Nanobody recognition of a BON domain-containing protein from Motilibacter

Target sequence: MSNWLTTARGNLVNLEQCVSIYVEQVPSDGAWGLRAEVVAGPANTVLGLGRFADEASARLALDAVRKRVAGLTSAHLDLRDEPSNW

Starting nanobody, numbered sequentially along the chain: EVQLVESGGGVVQPGGSLRLSCAASGSYDRLKAMAWYRQAPGKQRELVALITNEGSTKSADSVKGRFTISRVNAKDTVYLQMNSLRPEDTALYYCYMEATDNGEWFEYWGQGTLVTVSS

Folding the sequences together gives this model.
């Protein structure tokens, strides 16, 4: 029952260890980030799971995560297969 | 990993000034940007000002001409100089940092410093 995701940089993240997963525009460059707030050391650390040129692409990636977490799909989610500029 | 510690918040009269400081500690590979956000009660968190590693800045229209973000070279410290303060500037002010570490992209948030503008 593990929910693991391959990030855009090729690392594995356990989605069950994420507090929240969301899309927000990256303030430094205007790209759209799929982000995870994670439980780690000091509070308020966010890991960028993937980075997208437009909001629609980022929201499709979030929807894929939602479906995987909800058990609507069983395929491993690998963000290297999404349009990303990481 | 990075910890952000804010300071400089407090209570000030309208028209007054405050300078917020944020010191980053810990390790990372590359700084991309530091910023200040704020969140007033019942409102969404909003970007106040941002400075990139290259020194480019931007700020919210509501604070232009009154707030200035700056960074000290060779230190991971960012400042927000807040002049001509108004009651609507009352909020919890958060330090934010975007950096890479071990090939991954991270965003770090401080715990906030309270600014209250009231007579």

All structures were modelled, and the effects on binding were predicted from those models rather than measured.

1. The first candidate carried Trp105Ile in the binder's CDR3. The tryptophan had packed against target Val26, Gly33, Gly48 and Trp86 and formed a backbone hydrogen bond with Gly48. Predicted binding was weaker, and no reliable pose emerged. A small, branched side chain probably could not replace the broad ring.

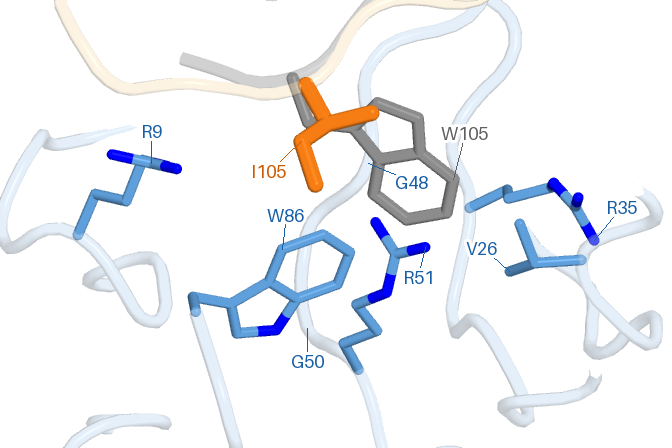
Trp105Ile near target Val26, Gly48 and Trp86, with the old side chain gray, the new one orange and target residues blue. Throughout, dashed lines are the polar contacts of just the one model drawn; the text counts only contacts that most of the models share.

2. Ala33Val, Leu50Arg, Tyr96Pro and Tyr108Asn came together. Ala33 had grazed target Ser28, Leu50 had rested on Pro27 and Ser28, Tyr96 on Pro27, and Tyr108 on Thr45. Computed binding went down sharply, leaving the pose uncertain. Lost packing or a backbone strained by proline could have contributed.

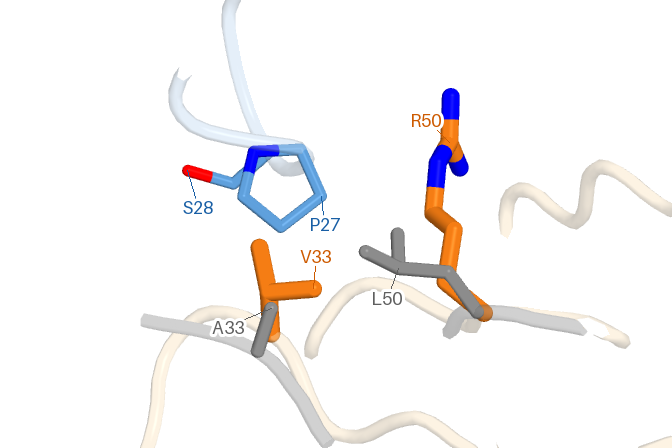
Leu50Arg and Ala33Val near target Pro27 and Ser28.

3. This candidate combined Ala33Asn, Tyr96Phe, Thr100Glu and Gly103Glu. Ala33 and Tyr96 had lain by target Ser28 and Pro27, Thr100 had no stable partner, and Gly103 had made a backbone hydrogen bond to Arg9. Predicted binding was greatly reduced. Without a dependable model of the complex, the cause could not be traced.

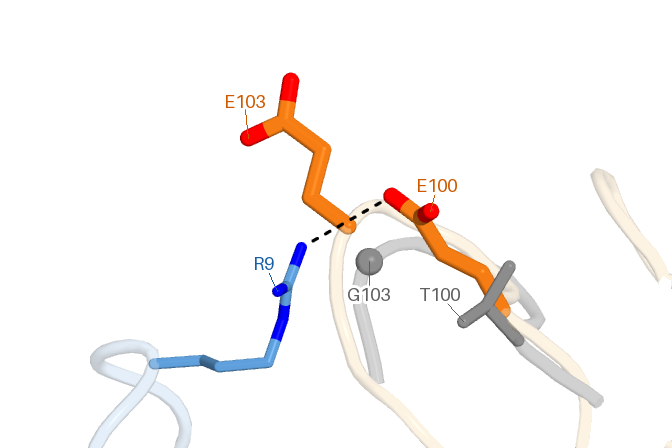
Gly103Glu and Thr100Glu with target Arg9.

4. Tyr96Glu, Glu107Leu and Tyr108Asn were tried next. The tyrosines had covered target Pro27 and Thr45, while Glu107 had packed on Arg35 and Val46, forming a salt bridge with the first and a backbone hydrogen bond with the second. The set was expected to hurt binding and gave no trustworthy pose, perhaps because two rings and an ion pair were removed at once.

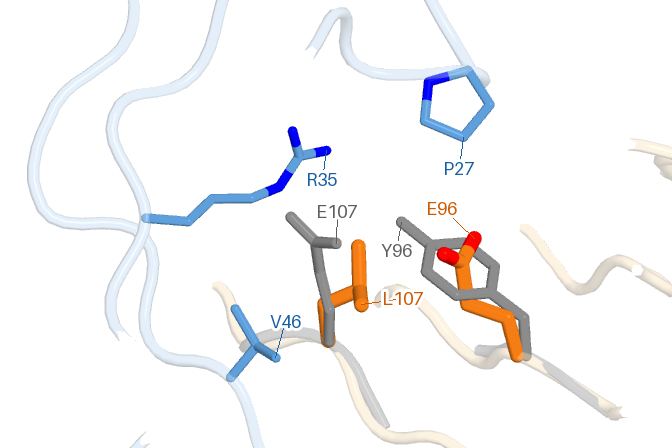
Glu107Leu and Tyr96Glu near target Pro27, Arg35 and Val46.

5. The substitutions were Lys32Asp, Leu50Met and Glu104Trp. Lys32 had sat near the like-charged target Arg51, Leu50 had touched Pro27 and Ser28, and Glu104 had hydrogen-bonded to Thr7 and Asn11. Predicted binding was much weaker, with no settled pose. Any relief of charge repulsion may have been outweighed by the loss of polar bonds at 104.

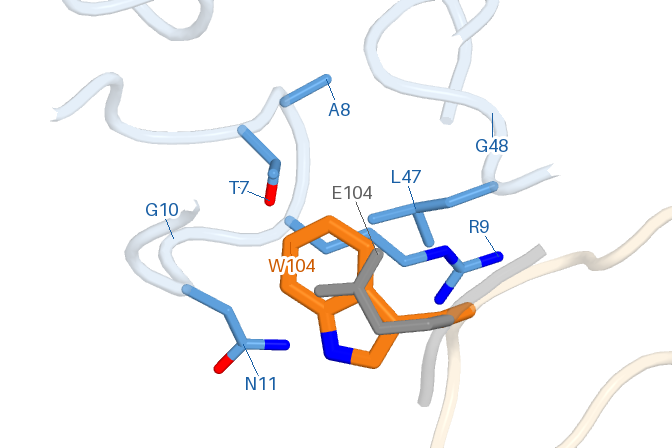
Glu104Trp near target Thr7, Asn11 and Leu47.

6. Glu107Tyr replaced the binder residue that had bridged to target Arg35 and packed on Val46. Computed binding went up, and this became the best design so far. The tyrosine kept the backbone bond to Val46 and packed on Val26, Arg35 and Val46. Binder Tyr96 gained a hydrogen bond to Arg35, and Glu98 reached Pro27 but lost its salt bridge to Arg51, while Trp105 lost packing on Gly48 and Trp86. A ring spanning two valines and an arginine apparently suited this patch better than a charge.

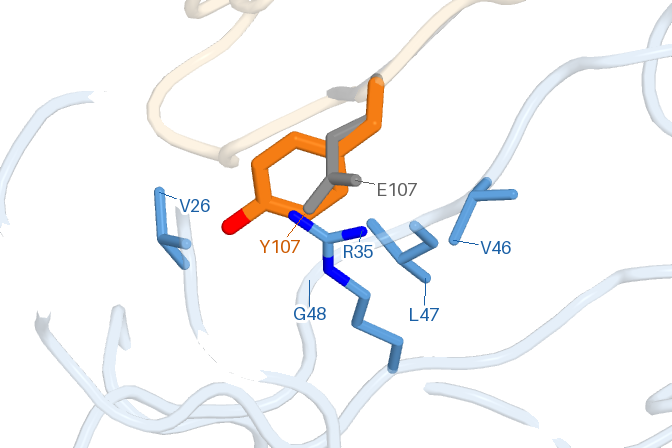
Glu107Tyr among target Val26, Arg35 and Val46.

7. Trp105Tyr exchanged a ring that by then lay against target Arg51, its backbone bonded to Gly48. Predicted binding was essentially unchanged, and the substitution was set aside. Tyrosine kept both contacts and also touched Arg9, suggesting that either aromatic could serve.

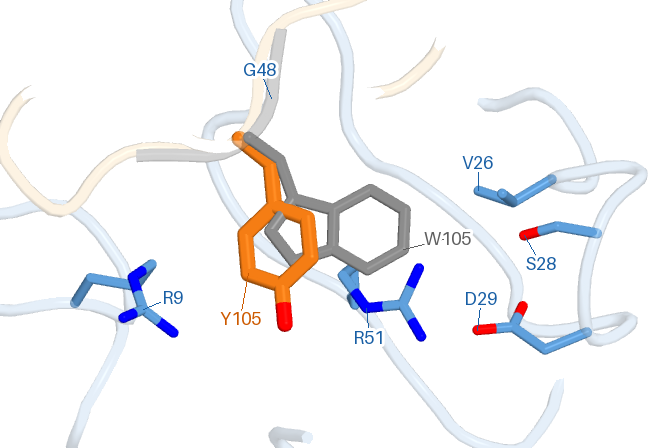
Trp105Tyr near target Arg9, Gly48 and Arg51.

8. Tyr108His altered the binder residue resting on target Thr45. Computed binding stayed about level, so tyrosine remained. Histidine preserved the packing and added a hydrogen bond to Thr45, which may merely have replaced one with water.

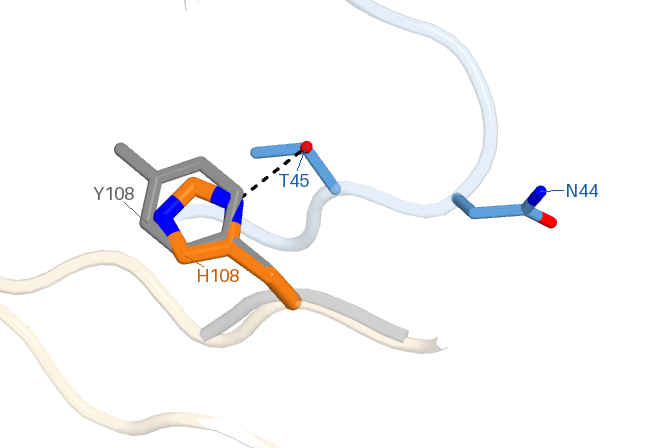
Tyr108His beside target Asn44 and Thr45.

9. Glu104Asp, Trp105Tyr and Phe106Trp changed consecutive CDR3 residues. Glu104 had hydrogen-bonded to target Thr7 and Asn11 and packed on both, plus Arg9 and Leu47. Trp105 had met Gly48 and Arg51, and Phe106 had covered Thr45 and Leu47. Predicted binding was stronger, and all three were carried forward. Asp104 kept both hydrogen bonds with less packing, Tyr105 retained its predecessor's contacts, and Trp106 extended to Val46. Binder Asn102 also gained a backbone hydrogen bond to Asn11. Wider coverage of the target strand may have helped, although no single substitution could be credited.

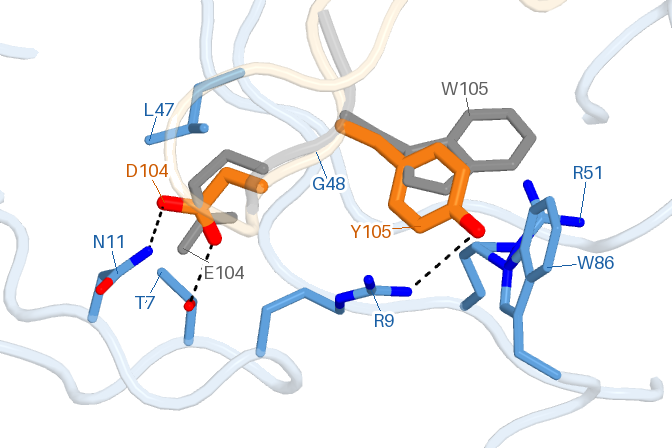
Glu104Asp and Trp105Tyr near target Thr7, Asn11, Gly48 and Arg51.

10. Tyr108Phe removed the hydroxyl from the ring lying on target Thr45. Predicted binding hardly moved, and the substitution was not kept. Phenylalanine made the same contact, so the hydroxyl seemed dispensable.

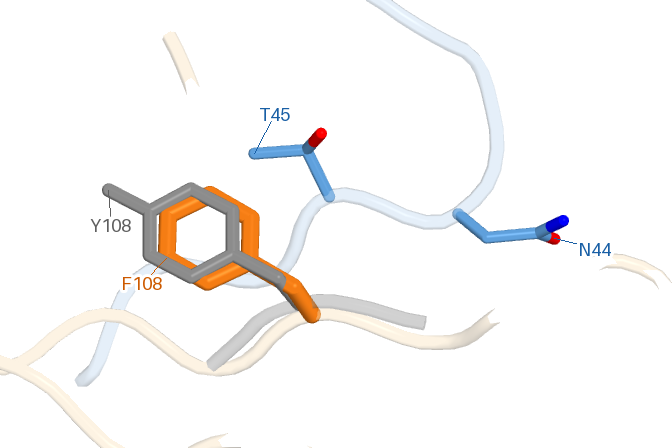
Tyr108Phe beside target Asn44 and Thr45.

11. Tyr107Glu restored the starting residue where tyrosine had packed on target Val26, Arg35 and Val46. Computed binding went down steeply, and the pose became unreliable. This supported a preference for the ring, although glutamate had allowed a pose in the starting design, so its effect probably depended on its neighbours.

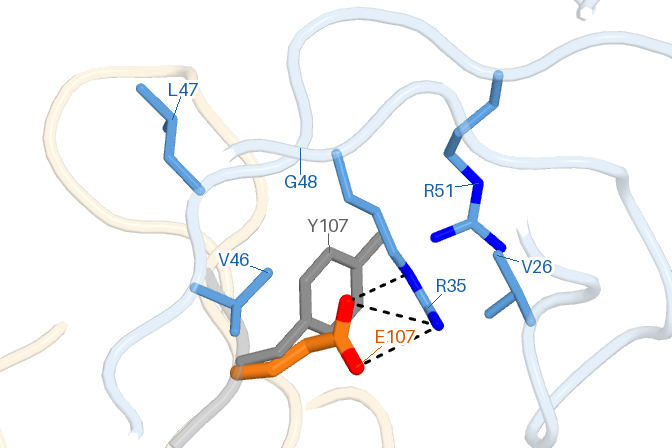
Tyr107Glu near target Val26, Arg35 and Val46.

12. Asn102Ser changed a binder residue with a backbone hydrogen bond to target Asn11. Predicted binding was about the same, and asparagine stayed. The bond survived, as suits a main-chain contact, and the binder's Leu47 newly touched target Pro27.

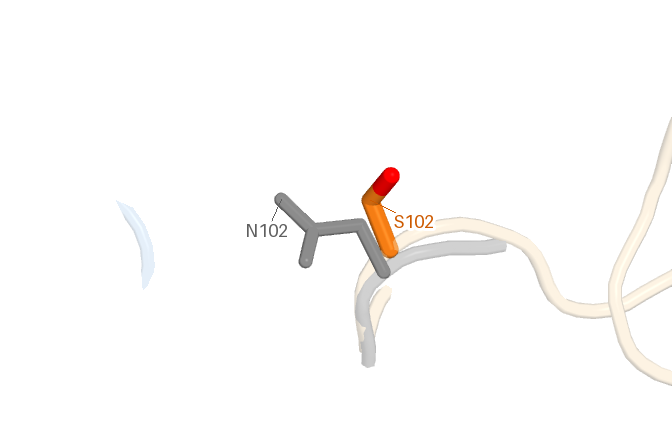
Close-up of Asn102Ser in the binder.

13. Glu98Ser, Gly103Gln and Tyr108Asn were combined. Glu98 had packed on target Pro27 and hydrogen-bonded to Ser28, Gly103 had bonded to Arg9, and Tyr108 had covered Thr45. The combination was expected to hurt binding badly, and no convincing pose was found. Shorter side chains at 98 and 108 may have fallen short of their partners.

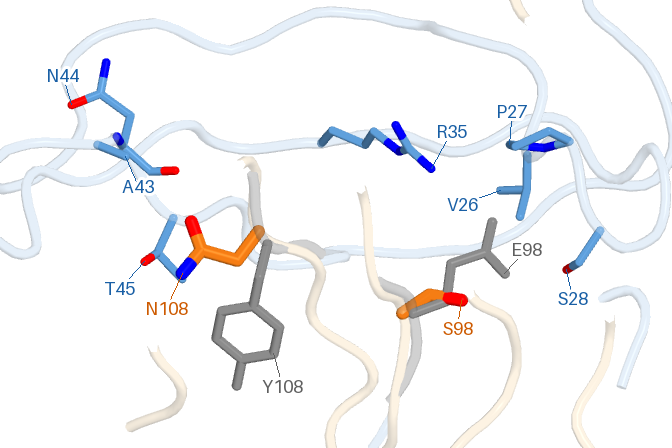
Glu98Ser and Tyr108Asn near target Pro27, Ser28 and Thr45.

14. Asp104Leu replaced the carboxylate that had hydrogen-bonded to target Thr7 and Asn11. Predicted binding was reduced. Leucine still packed on target Asn11 and Leu47, and binder Tyr107 gained contact with Leu47 and Gly48, but both hydrogen bonds vanished. Nonpolar packing apparently could not make up for them.

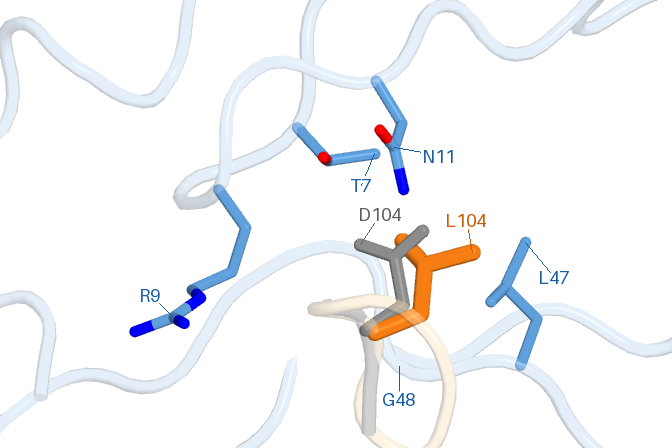
Asp104Leu near target Thr7, Asn11 and Leu47.

15. This candidate carried Lys58Gly, Tyr105Asn, Trp106Tyr and Tyr107Phe. Lys58, in CDR2, had hydrogen-bonded to the backbone of target Pro27, and the three rings had covered Val26, Arg35, Thr45 to Leu47, and Arg51. Computed binding went down. The backbone bonds at 105 and 107 held, but Gly58 lost Pro27, Asn105 lost Arg51, Tyr106 lost Val46, and Phe107 traded Val26 for Leu47. The losses probably added up, despite a new contact between binder Leu47 and target Pro27.

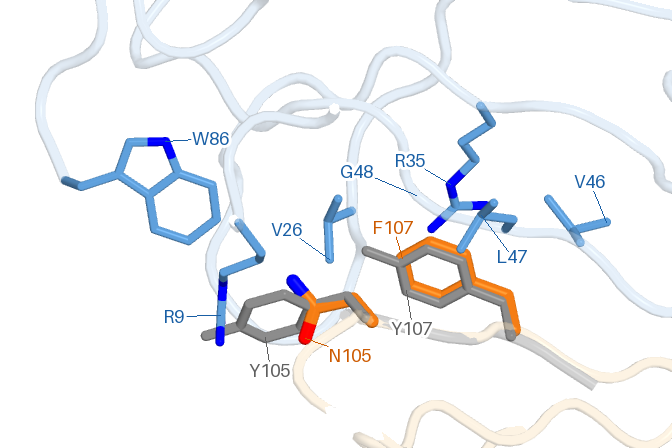
Tyr107Phe and Tyr105Asn near target Val26, Arg35, Val46 and Gly48.

16. Tyr96Thr, Gly103Asp and Tyr108Ala came next. Tyr96 had packed on target Pro27 and hydrogen-bonded to Arg35, Gly103 had bonded to Arg9, and Tyr108 had rested on Thr45. Predicted binding was far weaker, and the pose was unresolved. Removing two rings was a plausible cause, though the aspartate could also have contributed.

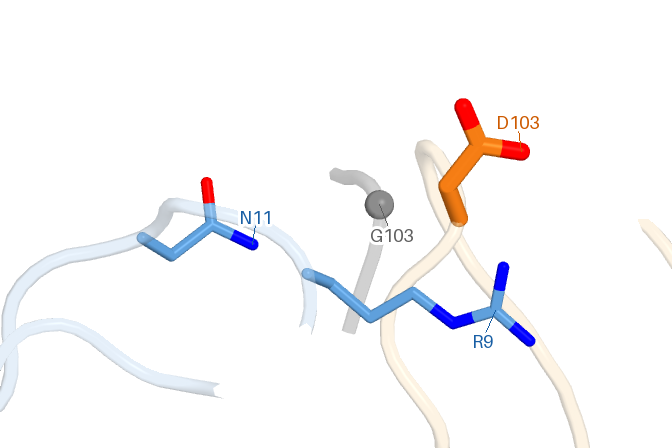
Gly103Asp near target Arg9 and Asn11.

17. Asn53Ser, Thr100Ile, Asn102Arg and Gly103Ser were made together. Binder Asn53 and Thr100 had no lasting target contact, while Asn102 and Gly103 had made backbone hydrogen bonds to target Asn11 and Arg9. Predicted binding was improved, making this the best design so far. Both bonds persisted, and positions 53 and 100 still lacked steady partners, so the contacts did not explain the gain.

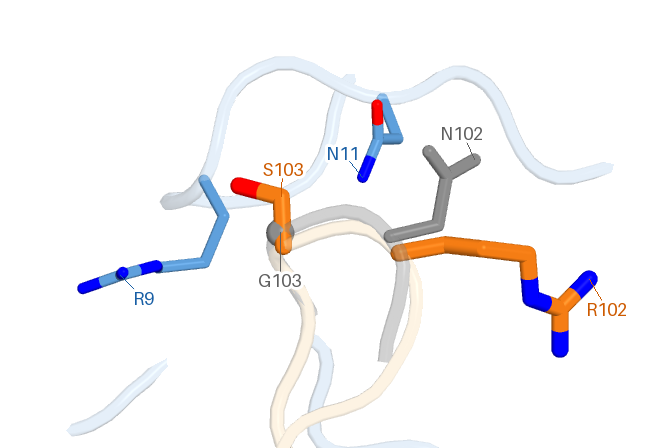
Gly103Ser and Asn102Arg near target Arg9 and Asn11.

18. Tyr107Asn replaced the ring on target Val26, Arg35 and Val46 with a small amide. Computed binding went down markedly. Asparagine kept the backbone bond to Val46 and hydrogen-bonded to Arg35, but the packing disappeared. Elsewhere, binder Ile100 reached Arg9, Tyr105 reached Trp86, and the backbone bond to Asn11 passed from Arg102 to Ser103. These contacts seemed a poor exchange for the ring.

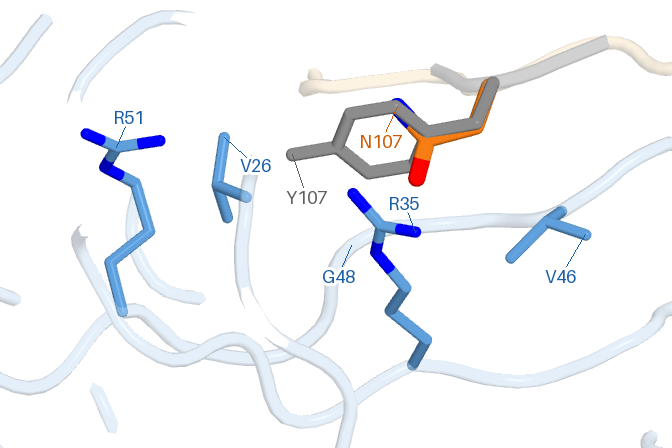
Tyr107Asn near target Val26, Arg35 and Val46.

Candidate 17 was the best overall, with a confidently modelled interface and much stronger predicted binding than the start. It carried Asn53Ser, Thr100Ile, Asn102Arg, Gly103Ser, Glu104Asp, Trp105Tyr, Phe106Trp and Glu107Tyr.

Final sequence: EVQLVESGGGVVQPGGSLRLSCAASGSYDRLKAMAWYRQAPGKQRELVALITSEGSTKSADSVKGRFTISRVNAKDTVYLQMNSLRPEDTALYYCYMEAIDRSDYWYYWGQGTLVTVSS

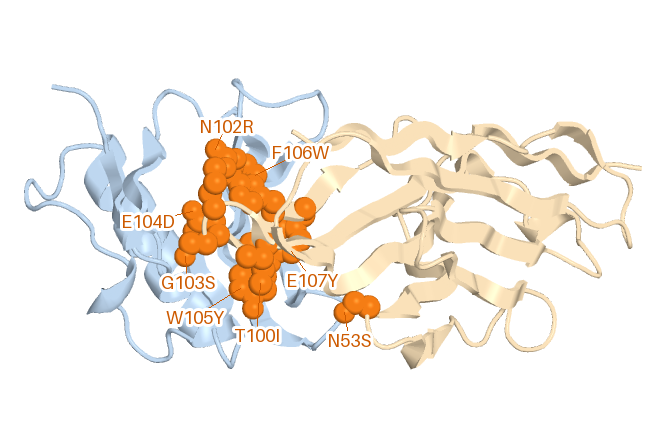
The final complex, with the target pale blue, the binder pale orange and side chains that differ from the start as orange spheres.

The predictions favored a binder that ran alongside the target's strand, with backbone hydrogen bonds from binder positions 105, 107 and 109 to target Gly48, Val46 and Asn44, and aromatic side chains along it. The clearest preference was tyrosine at 107, over target Val26, Arg35 and Val46. Tryptophan or tyrosine suited 105, the best design had tryptophan at 106, and tyrosine, phenylalanine or histidine served at 108. Position 104 favored a carboxylate able to hydrogen-bond to target Thr7 and Asn11, while 102 and 103 bonded through their backbones. Binder Leu50, Lys58, Tyr96 and Glu98 held the target's Pro27–Ser28 loop, though none was tested alone.

The predictions argued against glutamate or asparagine at 107, isoleucine at 105 and leucine at 104. Every candidate that changed Tyr96 or removed the ring at 108 also had weaker predicted binding, but always alongside other substitutions, so those warnings were less certain.